# A nanobody against a Saccharibacteria thioredoxin domain

The surface covered by this nanobody took in a helical face, neighboring strand residues and several loops, including the amino terminus. The target was a thioredoxin domain-containing protein from unclassified Candidatus Saccharibacteria, possibly a single domain of it. All structures and binding outcomes here were computed, not measured.

Target: MADHTKGSENNKILLIEYGDYQCPSCSGAYPNVNTLMEEYGDDVTLVFRNFPLTAIHPNARAAAAVAEAAGLQGKFWEMHDKLYVSQNDWSGLDASKRTTVFNSYAQDLGLDMDKFNADVAGKEAGQKINFDMALGKSVDVAATPTFFLNGKKLDDATSSAIVQGDLTAIKAQLDELIKK

Starting nanobody (125 residues): QVQLVESGGGSVQAGGSLRLSCAASGQTSSIGDMGWFRQAPGKEREGVAALTSSGDFTYYADSVKGRFTVSLDNAKNTVYLQMNSLKPEDTALYYCAAMNFKGIFTLLKSLYDYWGQGTQVTVSA

Structure prediction before any mutation:
Amino acid sequence: MADHTKGSENNKILLIEYGDYQCPSCSGAYPNVNTLMEEYGDDVTLVFRNFPLTAIHPNARAAAAVAEAAGLQGKFWEMHDKLYVSQNDWSGLDASKRTTVFNSYAQDLGLDMDKFNADVAGKEAGQKINFDMALGKSVDVAATPTFFLNGKKLDDATSSAIVQGDLTAIKAQLDELIKK
Amino acid sequence: QVQLVESGGGSVQAGGSLRLSCAASGQTSSIGDMGWFRQAPGKEREGVAALTSSGDFTYYADSVKGRFTVSLDNAKNTVYLQMNSLKPEDTALYYCAAMNFKGIFTLLKSLYDYWGQGTQVTVSA
């Protein structure tokens, strides 16, 4: 169950995000995490892990499977980006309509559609999602987004600020870790 | 201070098996997640397997998945790497490593605080 990462294996700072593609707060955080990685990517490695809140987000697990299936063709981050950028287009759809939309995303990315459709329903995507959820539960993830910085869960104020686009607190913490 | 000592390396023919051990001593209560790394001549050190301190979560590099198994003996503060179906490309110096944090679950080598001196594994064709 390989992690989805951005950044060098030589970086000394690890930022882990447990996320849900249907979560409005995760969609809000998405552009701000991108901004953070543009500025800090030479020092910070980002890991994304699935934590679909299926009790309240009926399309979240299906979206996670779509991203994982794209990952089996080397396009995880491209699909990850598309799902968050286009969240309003699919979040409220029933299963039939959301599947049509997800397939259009995969077609736009140039994926092999027979493989993609098999992999979305396949064991590998489901096992990765279940693995990420179990790991998140083992470290007390209960909501999304939840961020860990070098093993410590970010406090609620810092996490909420990321969602809102105020990166002051997280940058101060990253700058302190970089100077060490 | 924590010390890690690897053992069990050696020479085998392709298709053979070896079991590496990593014994931890010193302030072992501070040890969190652990991992196995390897370095072939002229190459960078690479991650092989990771294990959370509970032993509940394991991860393997694609090159070894299905052939290598990591396990933990809590009573002896010892981590094992069972290597089956060995190939010449598995030839390397194998390192055990540990970090102070639990539940990170990564092969990002820069997060590992403690390293053993390594044990040599040589696989002949």

Numbering runs sequentially along each chain, without an antibody numbering scheme. The binder's CDR2 loop lay against target Phe131, Ala134, Leu135 and Ser138 and reached Met1 and Ala2. Its CDR3 loop also met Phe131 and Leu135, along with Leu14, Arg49 and nearby target loops. Each step changed the current lead, the best design up to then, and was compared with it.

## Around the target's amino-terminal segment

Step 1 combined Y59E, I104V and S110A, which greatly improved predicted binding. Binder Tyr59 had rested against target Met1 and Ala2, whereas glutamate hydrogen-bonded to their backbone. Val104 kept isoleucine's backbone hydrogen bond to target Arg49 but lost its contact with Gly151. Ala110 stayed against target Lys12, giving up serine's hydrogen bond to the Asn11 backbone. Glutamate may have suited the exposed chain end, but no change could be credited individually. All three entered the current lead.

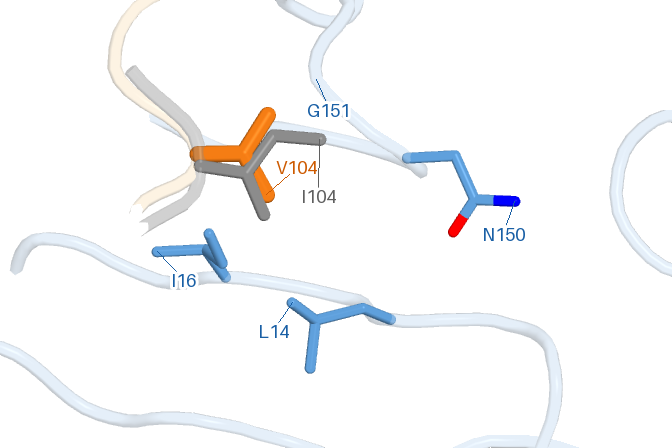
Change I104V near target Leu14, Ile16, Asn150 and Gly151, with the old side chain gray, the new one orange and target residues blue. Each close-up shows one of several predicted models, with close polar atoms joined by dashes; the discussion ignores those that don't recur across predictions.

In the modeled complex for step 2, the L108H variant bound less favorably than the current lead. Leucine had touched target Glu9 and Leu14. Histidine hydrogen-bonded to the Glu9 backbone but left Leu14, suggesting that a polar bond was a poor exchange for nonpolar contact here. Leucine was retained.

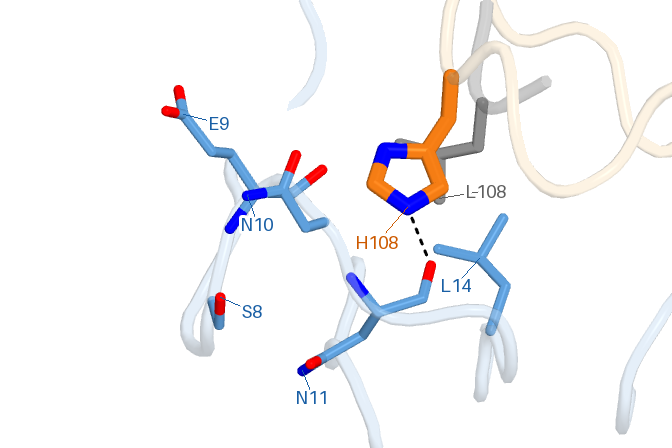
Change L108H near target Glu9, Asn10, Asn11 and Leu14.

Step 3, with E59I, G103S and L111N, gave a far worse predicted binder. No reliable complex emerged, so the new contacts were unknown. Isoleucine could not make the side-chain hydrogen bonds of binder Glu59, serine added bulk near target Leu135 and Val139, and asparagine put a polar group where leucine had met target Leu14. Any of these might have contributed, and none was kept.

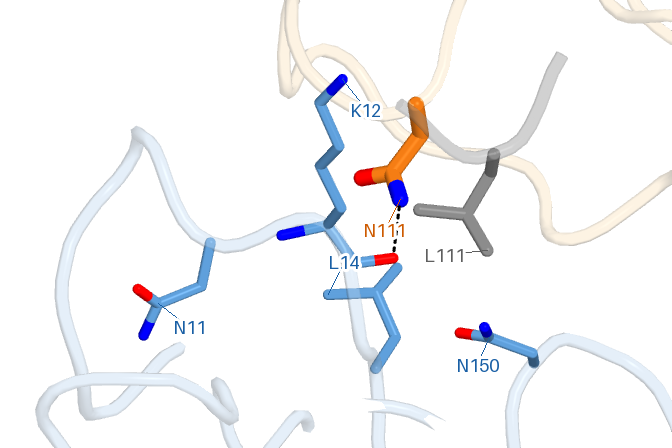
Change L111N near target Asn11, Lys12, Leu14 and Asn150.

## The rim of the interface and the Leu14 patch

What F101R did in step 4 was leave predicted binding about the same. Phenylalanine had lain against target Gly151 and Lys152, while arginine instead hydrogen-bonded to the Asn150 backbone. The aromatic ring therefore seemed dispensable, but the current lead stood.

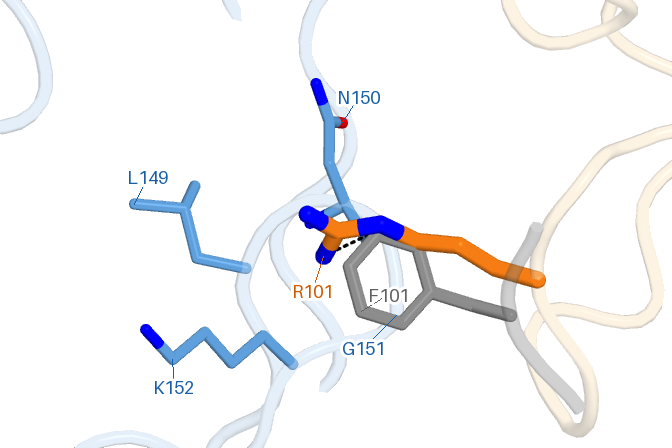
Change F101R beside target Asn150, Gly151 and Lys152.

With F57Y, E59W and A110Q in step 5, the target was predicted to be held more weakly. Binder Phe57 had covered target Phe131, Ala134, Leu135 and Ser138, but tyrosine touched only Ser138. Trp59 reached target Phe131 at the expense of the amino-terminal hydrogen bonds. Gln110 traded target Lys12 for contact with Asn10 and a hydrogen bond to the Glu9 backbone. Poorer coverage of the helix was one plausible cause, although the effects could not be separated. The set was discarded.

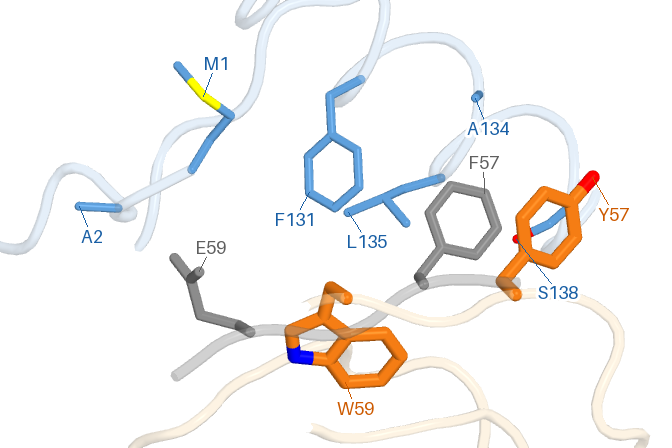
Changes F57Y and E59W near target Met1, Ala2, Phe131, Ala134, Leu135 and Ser138.

As for L111M in step 6, modeled binding was much like that of the current lead. Methionine kept leucine's contact with target Leu14 and touched Lys12 instead of Asn150, while binder Thr106 and Leu108 slipped off Leu14. A flexible nonpolar side chain was apparently an adequate substitute, but it was not adopted.

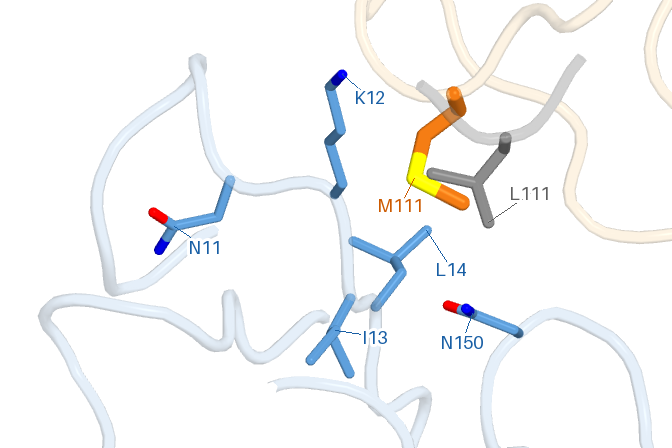
Change L111M near target Lys12, Leu14 and Asn150.

Step 7 introduced T106V, which left predicted binding essentially unchanged. Valine resembles threonine in shape and likewise rested on target Leu14, so the hydroxyl seemed to contribute little. Binder Leu108 again lost touch with Leu14, indicating that this contact alone did not decide the outcome. Threonine stayed.

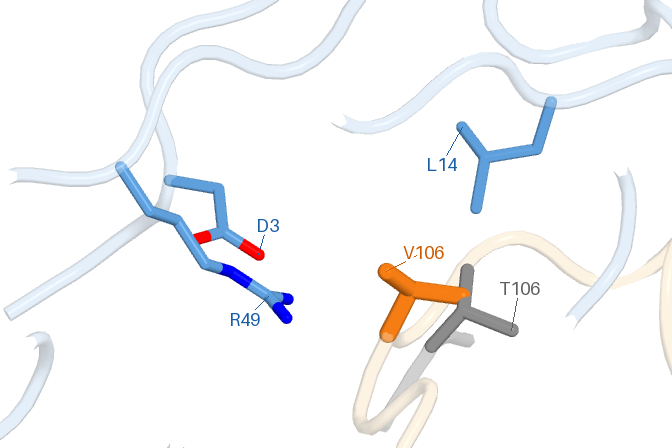
Change T106V near target Asp3, Leu14 and Arg49.

In the step 8 model, the L108S variant bound less favorably. Serine only grazed target Glu9 and did not reach Leu14, which binder Thr106 also left. Together with the histidine result, this suggested a preference for nonpolar bulk at position 108, and leucine remained.

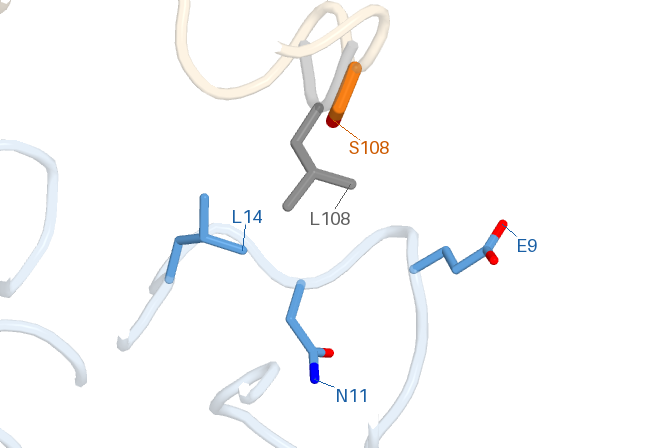
Change L108S near target Glu9, Asn11 and Leu14.

## The CDR3 segment beside target Arg49 and the helix

The V104H variant of step 9 was a worse predicted binder than the current lead. Histidine reached target Ile16, Phe148 and Gly151 and hydrogen-bonded to the Gly151 backbone. However, valine's backbone bond to target Arg49 disappeared, and binder Thr106 and Leu108 left Leu14. The larger ring may have gained its contacts by displacing the loop. Valine was kept.

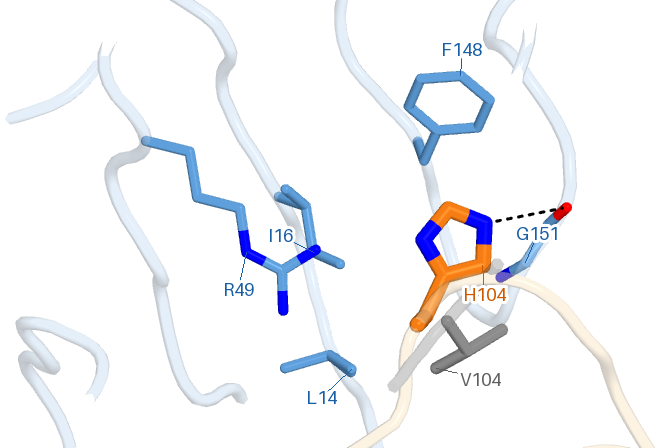
Change V104H among target Leu14, Ile16, Arg49, Phe148 and Gly151.

The effect of K102M in step 10 was to weaken predicted binding. Lysine and methionine both made only marginal contact with target Val139, so the contacts did not explain the loss. Lysine was retained.

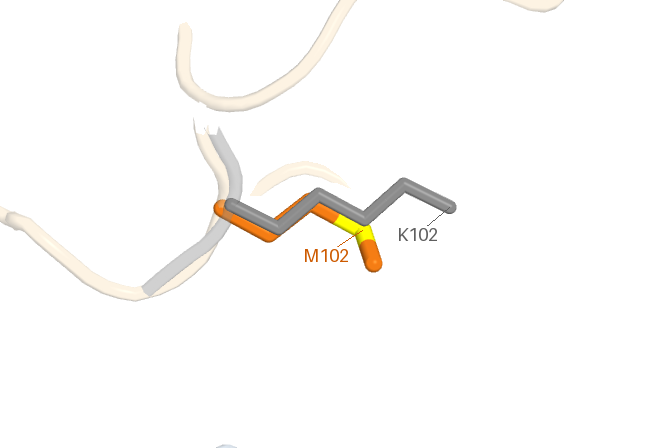
Change K102M, with no target residue close enough to be drawn.

With F57W, G103D and A110L in step 11, the predicted hold on the target was far weaker. The model settled on no trustworthy arrangement. All three changes added bulk, and aspartate also brought a charge near target Leu135 and Val139. Crowding was possible but could not be assigned to any one change, and all were dropped.

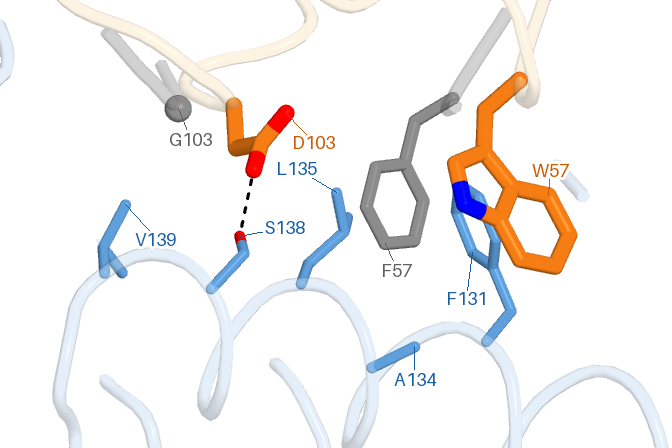
Changes F57W and G103D near target Phe131, Ala134, Leu135, Ser138 and Val139.

As for G103T in step 12, the modeled binder held the target more loosely. Glycine had only brushed target Arg49, Leu135 and Val139. Threonine pressed against Val139, but binder Leu108 lost target Leu14 and Leu111 lost Asn150. The loop may have needed glycine's small size or backbone freedom, and glycine stayed.

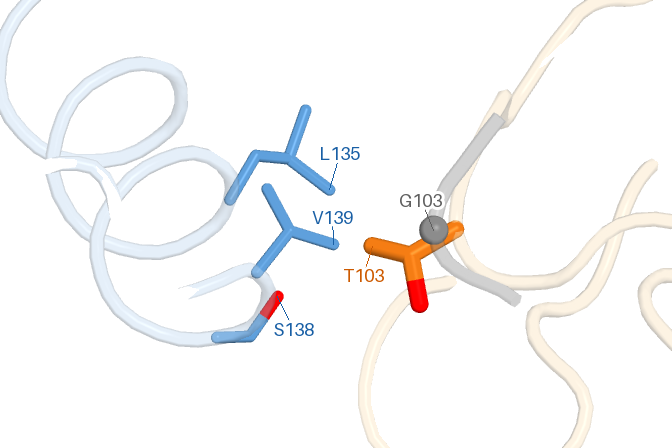
Change G103T beside target Leu135, Ser138 and Val139.

## CDR3 between the Gly151 loop and the helical face

Step 13 introduced F101L, which improved predicted binding. Leucine kept phenylalanine's contact with target Gly151 but not with Lys152. Elsewhere, binder Glu59 gained a hydrogen bond to the target Asp3 backbone, although this brought like charges together, as also happened between binder Glu46 and target Glu9. Since arginine had made little difference, a compact nonpolar side chain may have let the binder settle better, though the contacts gave no clear explanation. This variant became the current lead.

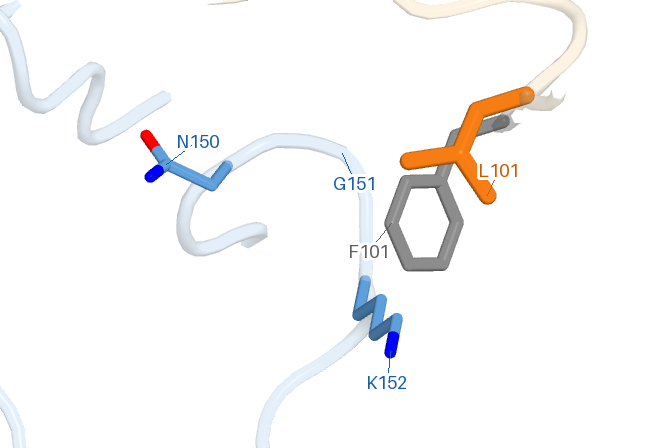
Change F101L beside target Asn150, Gly151 and Lys152.

In the modeled complex for step 14, the G103L variant bound less favorably. Like threonine, leucine made firmer contact with target Val139 than glycine had, while binder Glu59 lost its bond to Asp3. Polar and nonpolar replacements had now both fared worse, pointing to size or backbone geometry as the likely constraint. Glycine was retained.

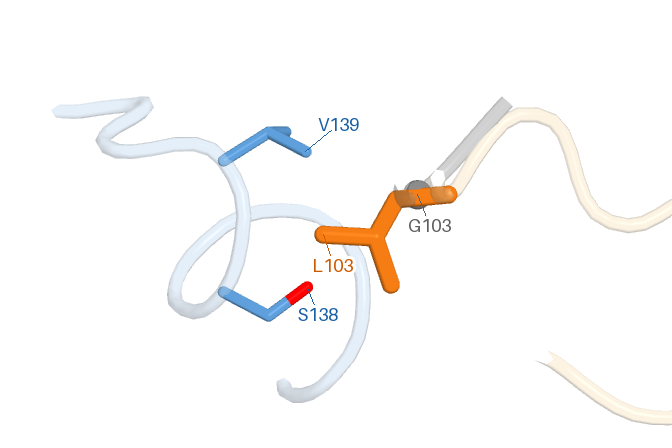
Change G103L beside target Ser138 and Val139.

The F105L variant of step 15 was a far better predicted binder. Leucine preserved the backbone hydrogen bond to target Arg49 and the contacts with Phe131 and Leu135, but no longer pressed against Arg49 as the ring had. Binder Leu111 also regained contact with target Leu14. The smaller side chain may have fitted the same nonpolar patch with less crowding, and it was adopted.

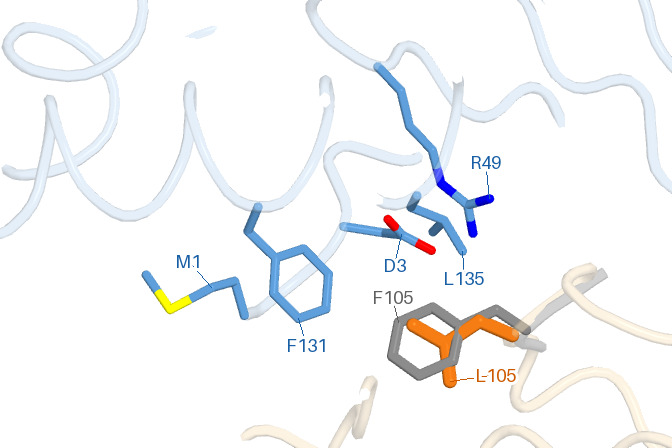
Change F105L near target Arg49, Phe131 and Leu135.

## The interface as a whole

The best design carried Y59E, F101L, I104V, F105L and S110A. It was predicted to bind far better than the starting nanobody, with a confidently modeled interface.

Final nanobody: QVQLVESGGGSVQAGGSLRLSCAASGQTSSIGDMGWFRQAPGKEREGVAALTSSGDFTEYADSVKGRFTVSLDNAKNTVYLQMNSLKPEDTALYYCAAMNLKGVLTLLKALYDYWGQGTQVTVSA

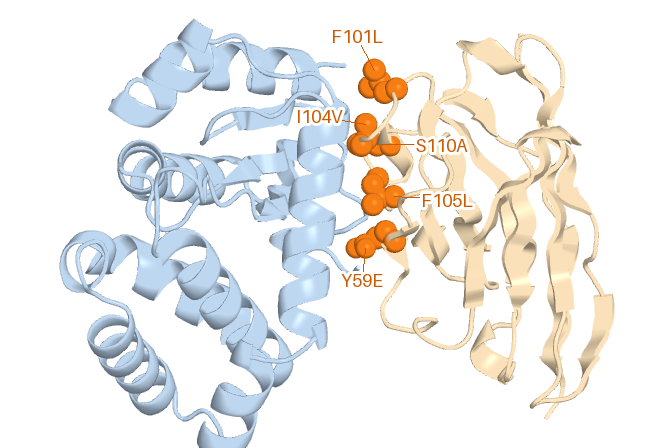
The whole final complex, with the target pale blue, the binder pale orange and side chains that differ from the start as orange spheres.

The predictions favored nonpolar cover for target Phe131 and Leu135, supplied by binder Phe57 and Leu105, and backbone hydrogen bonds from binder positions 104 and 105 to target Arg49. Around target Leu14, they favored leucine at binder position 108 and accepted threonine or valine at 106 and leucine or methionine at 111. Leucine at 101 suited the target's Gly151 loop. Binder Glu59 at the target's amino terminus, Val104 and Ala110 were supported as a group.

The predictions argued against replacing binder Gly103, putting methionine in place of Lys102, or placing histidine at 104 or histidine or serine at 108. Larger aromatics at 57 appeared only in unfavorable combinations and remained suspect. Overall, the models favored moderately sized nonpolar side chains on a well-seated CDR3 backbone, and a new hydrogen bond did not by itself make a better design.